# Side-chain replacements in a nanobody directed at LsrG

The target is LsrG, a bacterial protein that modifies the quorum-sensing signal autoinducer 2. The site lies on a short helix and the loops beside it.

Target sequence: MLIVHCNVHTTPDGVGAFKAASLANAEASRLEPGVEVFELIQSDEDPTVFCLVEHYTDPADLEFHKTQKHYLVWREAVADLMAEPRRTVKYHRV

Starting nanobody sequence: QVQLQESGGGLVQAGGSLRLSCAASGQTLSDYHVGWFRQAPGKEREFVALIKASDGRTYYADSVQGRFTISRDNAETTVYLQMNSLKPEDTAVYYCAAFSVGSTISFENPDYWGQGTQVTVSS

The two are predicted to dock like this:
Amino acid sequence: MLIVHCNVHTTPDGVGAFKAASLANAEASRLEPGVEVFELIQSDEDPTVFCLVEHYTDPADLEFHKTQKHYLVWREAVADLMAEPRRTVKYHRV
Amino acid sequence: QVQLQESGGGLVQAGGSLRLSCAASGQTLSDYHVGWFRQAPGKEREFVALIKASDGRTYYADSVQGRFTISRDNAETTVYLQMNSLKPEDTAVYYCAAFSVGSTISFENPDYWGQGTQVTVSS
Repeated sequence: MLIVHCNVHTTPDGVGAFKAASLANAEASRLEPGVEVFELIQSDEDPTVFCLVEHYTDPADLEFHKTQKHYLVWREAVADLMAEPRRTVKYHRV
Repeated sequence: QVQLQESGGGLVQAGGSLRLSCAASGQTLSDYHVGWFRQAPGKEREFVALIKASDGRTYYADSVQGRFTISRDNAETTVYLQMNSLKPEDTAVYYCAAFSVGSTISFENPDYWGQGTQVTVSS
């Protein structure tokens, strides 16, 4: 099990567009056979702060996810909505 | 060390078929995820197909879904790419790649690459 947290800080004007694009990506990603969880969450303290919570069966499934059209569309759509580069952190379950 | 050898490339007319093979010298491929990638002139290398070691699940790029099939032989020493209904846009150098299970994996940085085999589809 590979767990990924994709941490994003949007621009103030980018909140709505980021949310919409990321929800569409999450819906499509949950249909991938190697994805167990794919959720967008937003900070209660700061509406510009989000995390995509992603659970993959193994690391190969993350690499396949990055080839998918819904991922590529998302990456292009949100590139200009981020106030800083996204920070992706990998975990394993203990 | 694993040394991968592709074979089966060549010239074929549109609508035809080819089967590519990827074999490792000196060991099986049973403990590796094995993928096929291709690079056409003037384009970046792109993912074509993968067969996972762990559960044997297969993945395909959208452009080849329904036309190409990745498989392993019974001894798991060879991985095949059956390419049917070939189109001129399938023309490329095809590479096999192996990825060790249980560690960080990147399609950009496999543990092993093959030498590549040319596939040319004429109209």

Residues are numbered sequentially along each chain, without an antibody numbering scheme. All structures here are computed, and every statement about binding is a prediction from a modeled interface, not a measurement.

The target's helix contributes P59, A60, D61, E63, F64 and T67, and its loops contribute P33, G34, T57 and D58. At the start, the nanobody's CDR1 residue H33 rests on target A60, and framework residue F47 lies against target F64 and T67. In CDR2, K52 forms salt bridges with target D58 and D61, R57 touches target P33 and hydrogen-bonds to its backbone, and Y59 contacts target P33 and F64 while hydrogen-bonding to D61. In CDR3, I105 and F107 lie along the helix.

Every replacement is in the nanobody. Each trial modifies the incumbent, the best design so far, and is compared with it.

## Trial 1: F107P

F107P makes predicted binding much weaker. In the incumbent, F107 lies against target E63, F64 and T67 and makes a backbone hydrogen bond to E63. The variant cannot be placed reliably on the target. Proline lacks both the aromatic ring and a backbone NH, and either loss could matter.

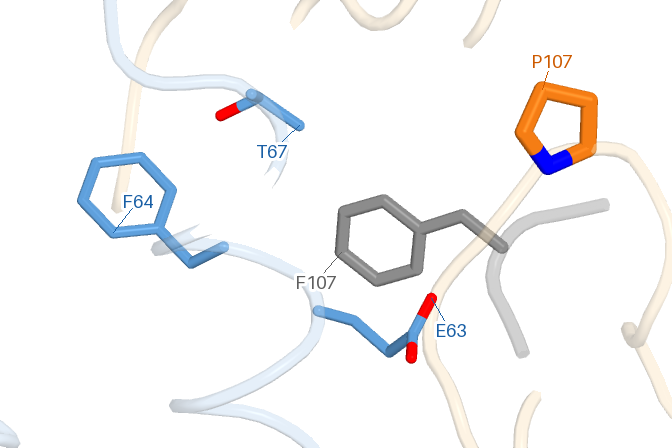
F107P is overlaid on the incumbent's pose near target E63, F64 and T67, with the old side chain gray, the new one orange and target residues blue. In every panel, a dashed line is a polar contact in that particular model; only those that persist from model to model count as bonds in the text.

## Trial 2: K52V + S54R + S106T

With K52V + S54R + S106T, predicted binding is far weaker, and no dependable pose emerges. Valine cannot make K52's salt bridges to target D58 and D61, whereas S54 and S106 only graze target D58 and E63, respectively. The lost charge is a plausible cause, but the replacements are not separated.

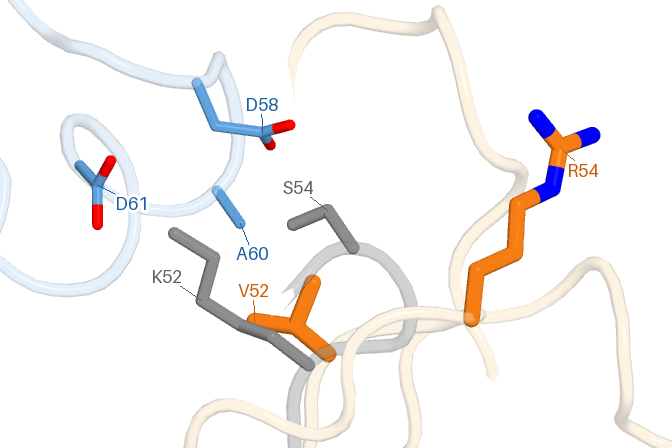
K52V and S54R are shown with target D58, A60 and D61.

## Trial 3: I105N + S106P + F107P

Predicted binding is weaker for I105N + S106P + F107P. This removes the isoleucine covering target P59, A60 and E63, along with the F107 ring, and constrains CDR3 with consecutive prolines. The variant's placement is uncertain, and the contacts do not explain why the penalty is smaller than for F107P alone.

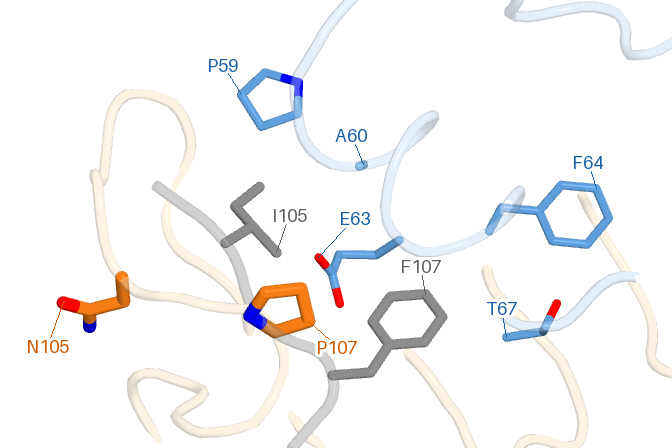
F107P and I105N are overlaid on the incumbent's pose beside target P59, A60, E63, F64 and T67.

## Trial 4: Y59N

Y59N gives much stronger predicted binding and becomes the incumbent. Asparagine keeps the contact with target F64 but gives up tyrosine's contact with target P33 and its hydrogen bond to D61.

Its neighbors rearrange. Nanobody R57 leaves target P33 and forms a salt bridge with D61, nanobody H33 gains a hydrogen bond to target D58, and K52 loses its salt bridge to D58. The smaller side chain probably allows a better arrangement around these aspartates, so the benefit appears to be indirect.

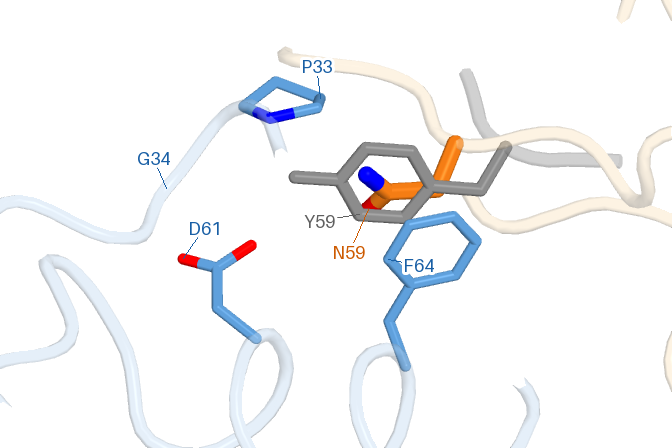
Y59N is shown with target P33, G34, D61 and F64.

## Trial 5: F107T

Predicted binding is much weaker after F107T, and the model finds no convincing placement. Threonine keeps the backbone NH that proline lacks but is too small to cover target E63, F64 and T67 as phenylalanine does. This suggests that the side chain itself matters.

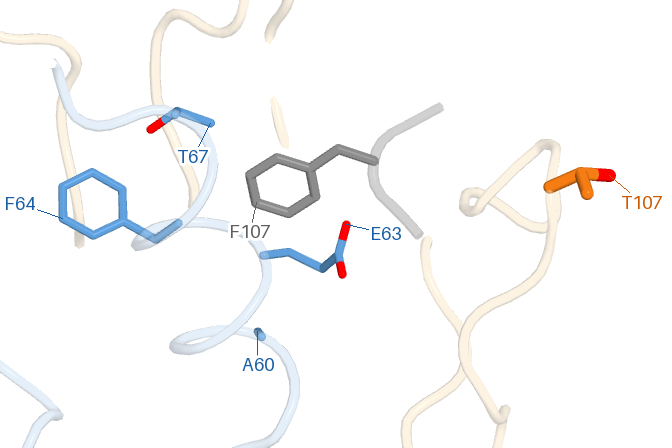
F107T is overlaid on the incumbent's pose near target A60, E63, F64 and T67.

## Trial 6: S54R + G102D + S106N

S54R + G102D + S106N strengthens predicted binding, and all three are carried forward with Y59N. The original residues sit at the rim, brushing target D58, P59 and E63, respectively. Afterward, R54 and D102 make no persistent target contact, and N106 still only skims E63. The contacts do not explain the gain, and no one replacement can be credited.

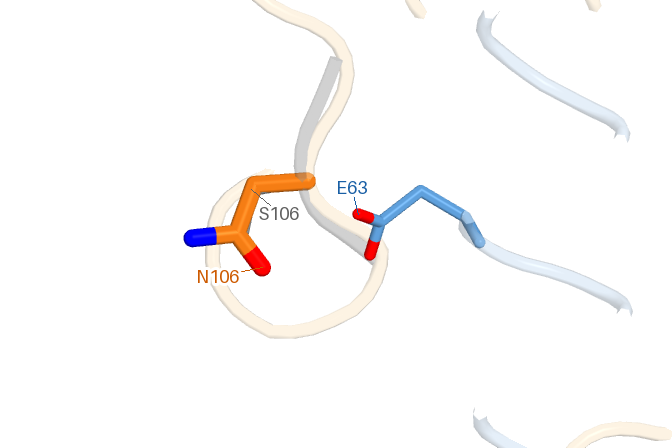
S106N is shown beside target E63.

## Trial 7: N59M

N59M leaves predicted binding far weaker. Methionine keeps the contact with target F64 and also reaches A60, and K52 regains its salt bridge to target D58. However, nanobody H33 loses both its hydrogen bond to D58 and its contact with A60, and nanobody R57 loses a contact it makes with target T57 in the incumbent. The longer side chain seems to displace more useful interactions than it adds.

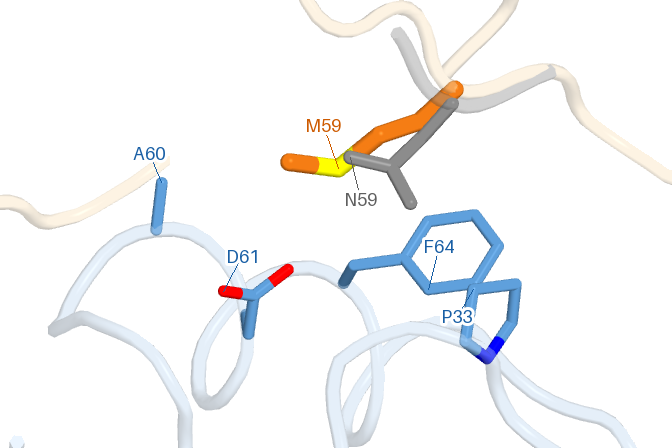
N59M is shown with target P33, A60, D61 and F64.

## Trial 8: F107I

With F107I, predicted binding is much weaker and the pose is unresolved. Isoleucine is hydrophobic, but its branched shape differs from the flat ring that lies against target E63, F64 and T67. Hydrophobicity alone appears insufficient here.

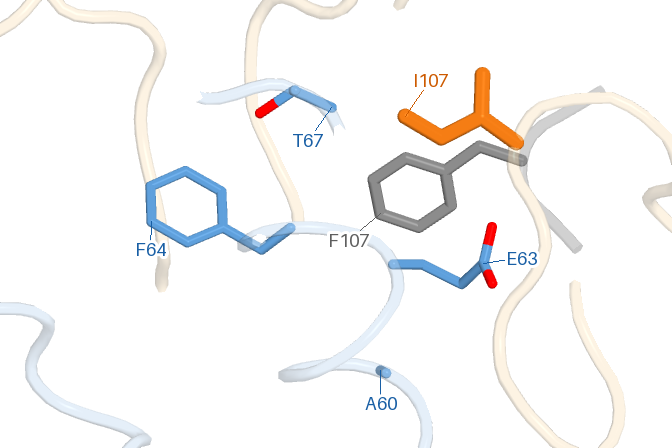
F107I is overlaid on the incumbent's pose beside target A60, E63, F64 and T67.

## Trial 9: N59Y

The reversion N59Y greatly weakens predicted binding. Tyrosine again reaches target P33 and hydrogen-bonds to D61 while still touching F64, and the K52 salt bridge to target D58 returns. Meanwhile, nanobody H33 loses its hydrogen bond to D58, and nanobody R57 loses target T57 and its salt bridge to D61. This largely reverses trial 4 and supports the inference that bulk here disrupts the neighbors.

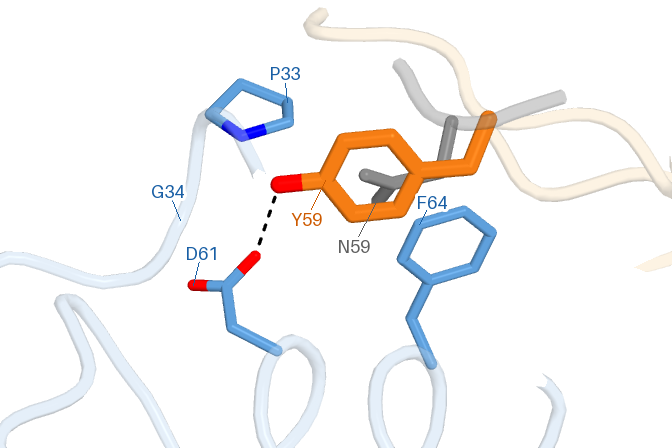
N59Y is shown with target P33, G34, D61 and F64.

## Trial 10: R57E

Predicted binding is far weaker with R57E. Arginine rests against target T57 and pairs with D61, whereas glutamate makes only a glancing contact with target P33. The salt bridge is gone, and the new negative charge is probably repelled by target D58 and D61.

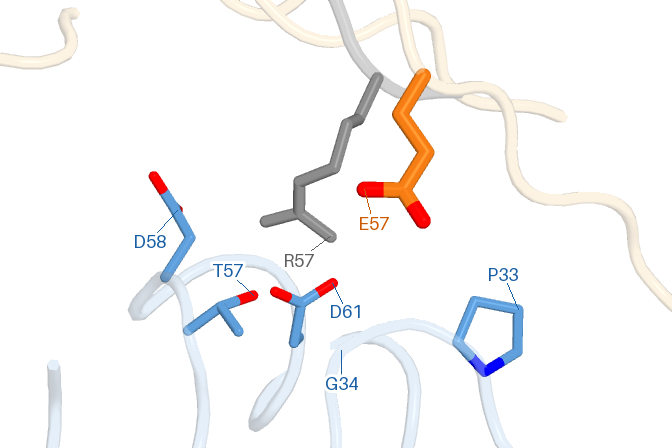
R57E is shown with target P33, G34, T57, D58 and D61.

## Trial 11: R57Y

R57Y yields weaker predicted binding. Tyrosine makes no lasting target contact in place of arginine's contacts with target T57 and D61, and nanobody I105 also loses touch with target E63. The milder penalty for a neutral residue than for glutamate is consistent with a preference for positive charge.

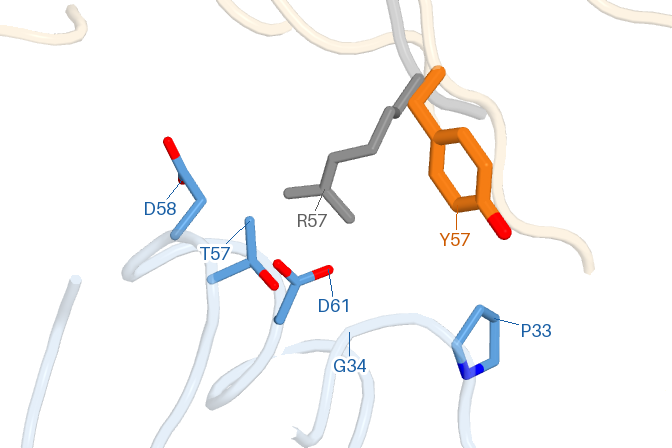
R57Y is shown with target P33, G34, T57, D58 and D61.

## Trial 12: H33N + K52V + R57N

For H33N + K52V + R57N, predicted binding is much weaker, with no reliable placement. The replacements remove the histidine that hydrogen-bonds to target D58 and both basic residues that pair with target D61. Losing these partners for the aspartates probably accounts for the result, although the individual effects are unknown.

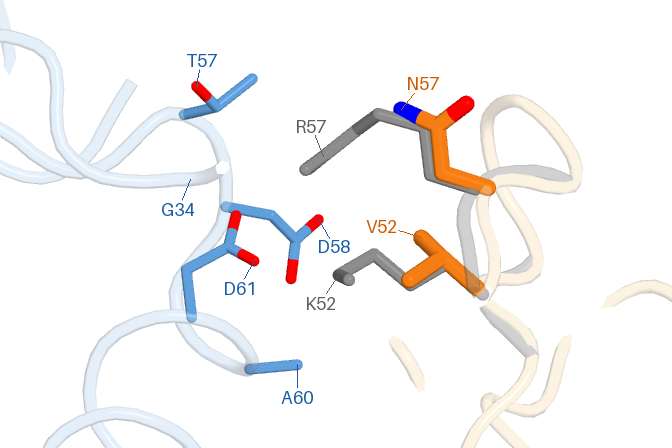
R57N and K52V are overlaid on the incumbent's pose near target G34, T57, D58, A60 and D61.

## Trial 13: K52L + N59Y + F107D

K52L + N59Y + F107D sharply weakens predicted binding and leaves the pose uncertain. Leucine cannot pair with target D61, tyrosine restores the bulk disfavored in trial 9, and aspartate puts a negative charge where the ring meets target E63. Any of these could contribute.

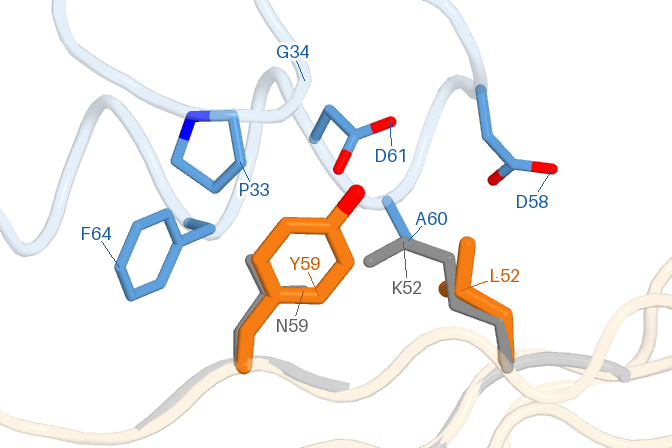
N59Y and K52L are overlaid on the incumbent's pose near target P33, G34, D58, A60, D61 and F64.

## Trial 14: F107T

F107T, now made on the incumbent from trial 6, again gives much weaker predicted binding. The variant has no well-defined pose, so the rim replacements do not appear to compensate for losing the ring against target E63, F64 and T67.

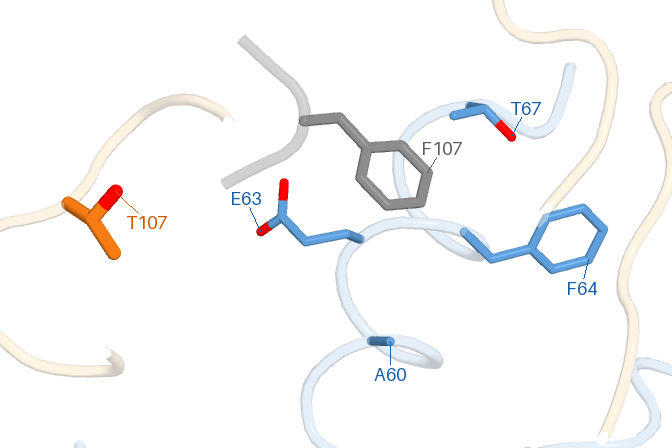
F107T is overlaid on the incumbent's pose beside target A60, E63, F64 and T67.

## Trial 15: F107L

Predicted binding becomes far weaker with F107L, and no trustworthy pose is found. Leucine is hydrophobic and branches at the same carbon as phenylalanine, but it is smaller and not planar. The surface formed by target E63, F64 and T67 seems to need the broad aromatic face.

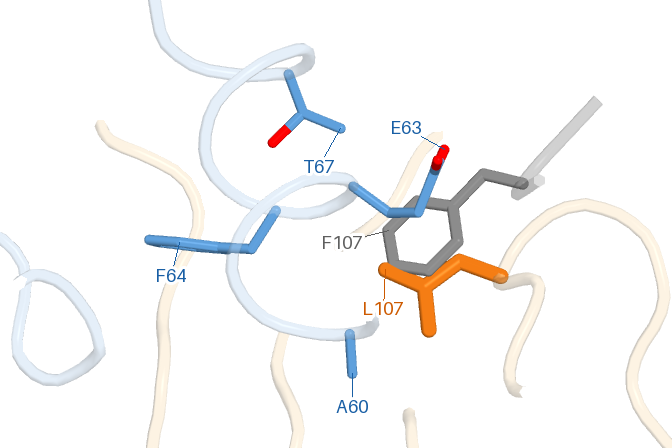
F107L is shown with target A60, E63, F64 and T67.

## Trial 16: L50F

L50F results in much weaker predicted binding. Leucine in this CDR2 position only brushes target A60, and phenylalanine contacts it fully. In exchange, nanobody H33 loses A60 and its hydrogen bond to target D58, and nanobody R57 loses target T57. N59M causes the same losses, suggesting that extra bulk near A60 crowds out the histidine.

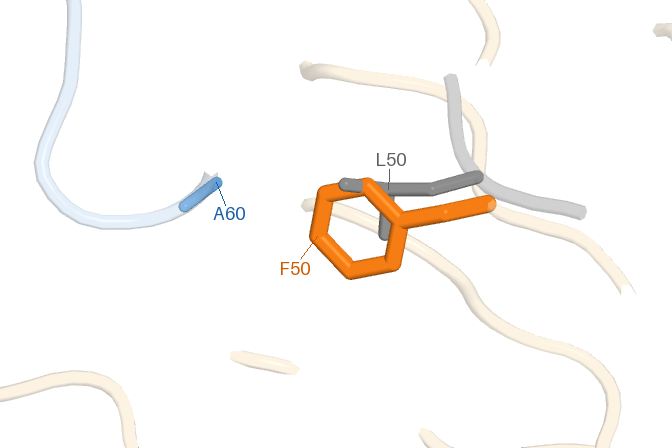
L50F is shown beside target A60.

## Trial 17: K52H + R57I + F107L

Predicted binding is much weaker for K52H + R57I + F107L, which the model cannot position with confidence. Histidine is shorter than lysine and mostly neutral, and isoleucine is uncharged, so neither is likely to preserve a salt bridge to target D61. F107L alone already carries a large penalty, which obscures their contribution.

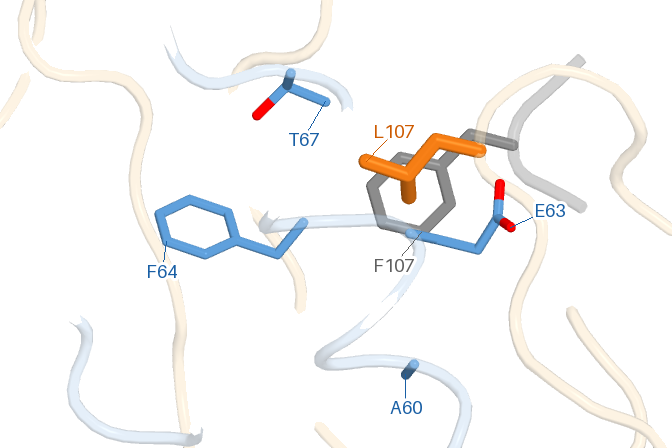
F107L is overlaid on the incumbent's pose near target A60, E63, F64 and T67.

## Trial 18: L50D + N59I + F107H

L50D + N59I + F107H makes predicted binding far weaker, without a credible pose. Aspartate brings negative charge next to target A60 on an acidic helix, isoleucine replaces the small polar residue touching target F64, and histidine offers a smaller, more polar ring than F107. Their effects cannot be disentangled.

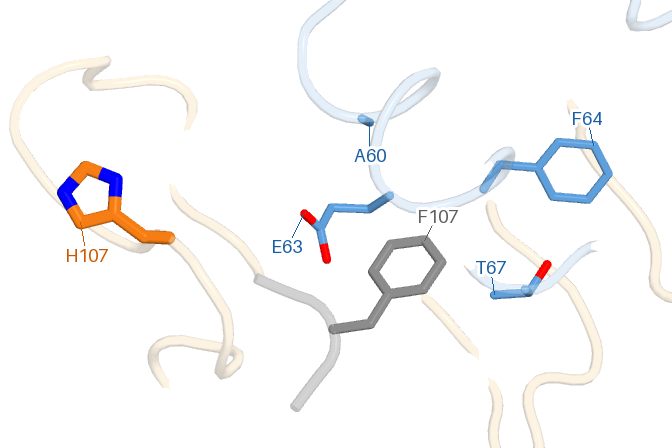
F107H is overlaid on the incumbent's pose beside target A60, E63, F64 and T67.

## The resulting design

The best design is that of trial 6, carrying S54R + Y59N + G102D + S106N. Its predicted binding is much stronger than that of the starting nanobody, and its modeled interface is moderately confident.

Final nanobody sequence: QVQLQESGGGLVQAGGSLRLSCAASGQTLSDYHVGWFRQAPGKEREFVALIKARDGRTNYADSVQGRFTISRDNAETTVYLQMNSLKPEDTAVYYCAAFSVDSTINFENPDYWGQGTQVTVSS

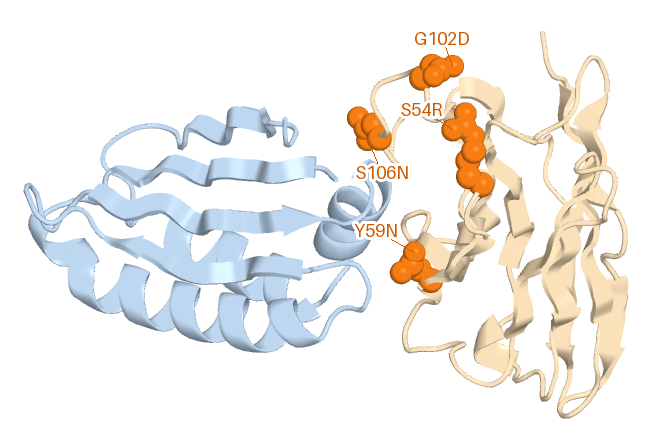
The final complex is shown with the target pale blue, the nanobody pale orange and side chains that differ from the start as orange spheres.

## What LsrG wants from a binder

The predictions favor an aromatic ring against target E63, F64 and T67, supplied by nanobody F107 together with a backbone hydrogen bond to E63. Proline, threonine, isoleucine and leucine are each poor substitutes. Nanobody F47 and I105 extend the hydrophobic cover along the helix, although neither is tested alone.

At the target's aspartates, the predictions favor positive charges and a hydrogen-bond partner: nanobody K52 and R57 pair with D61, and H33 bonds to D58. The evidence is direct for R57, while K52 and H33 are replaced only in combinations.

Nearby, the modeled interface prefers limited bulk, with a small polar asparagine at nanobody position 59 and leucine over phenylalanine at 50. The rim accepts R54, D102 and N106 as a set. The changes to avoid are losing the F107 ring, removing or reversing the charge at nanobody position 57, and enlarging side chains for extra contact at the expense of the H33 hydrogen bond.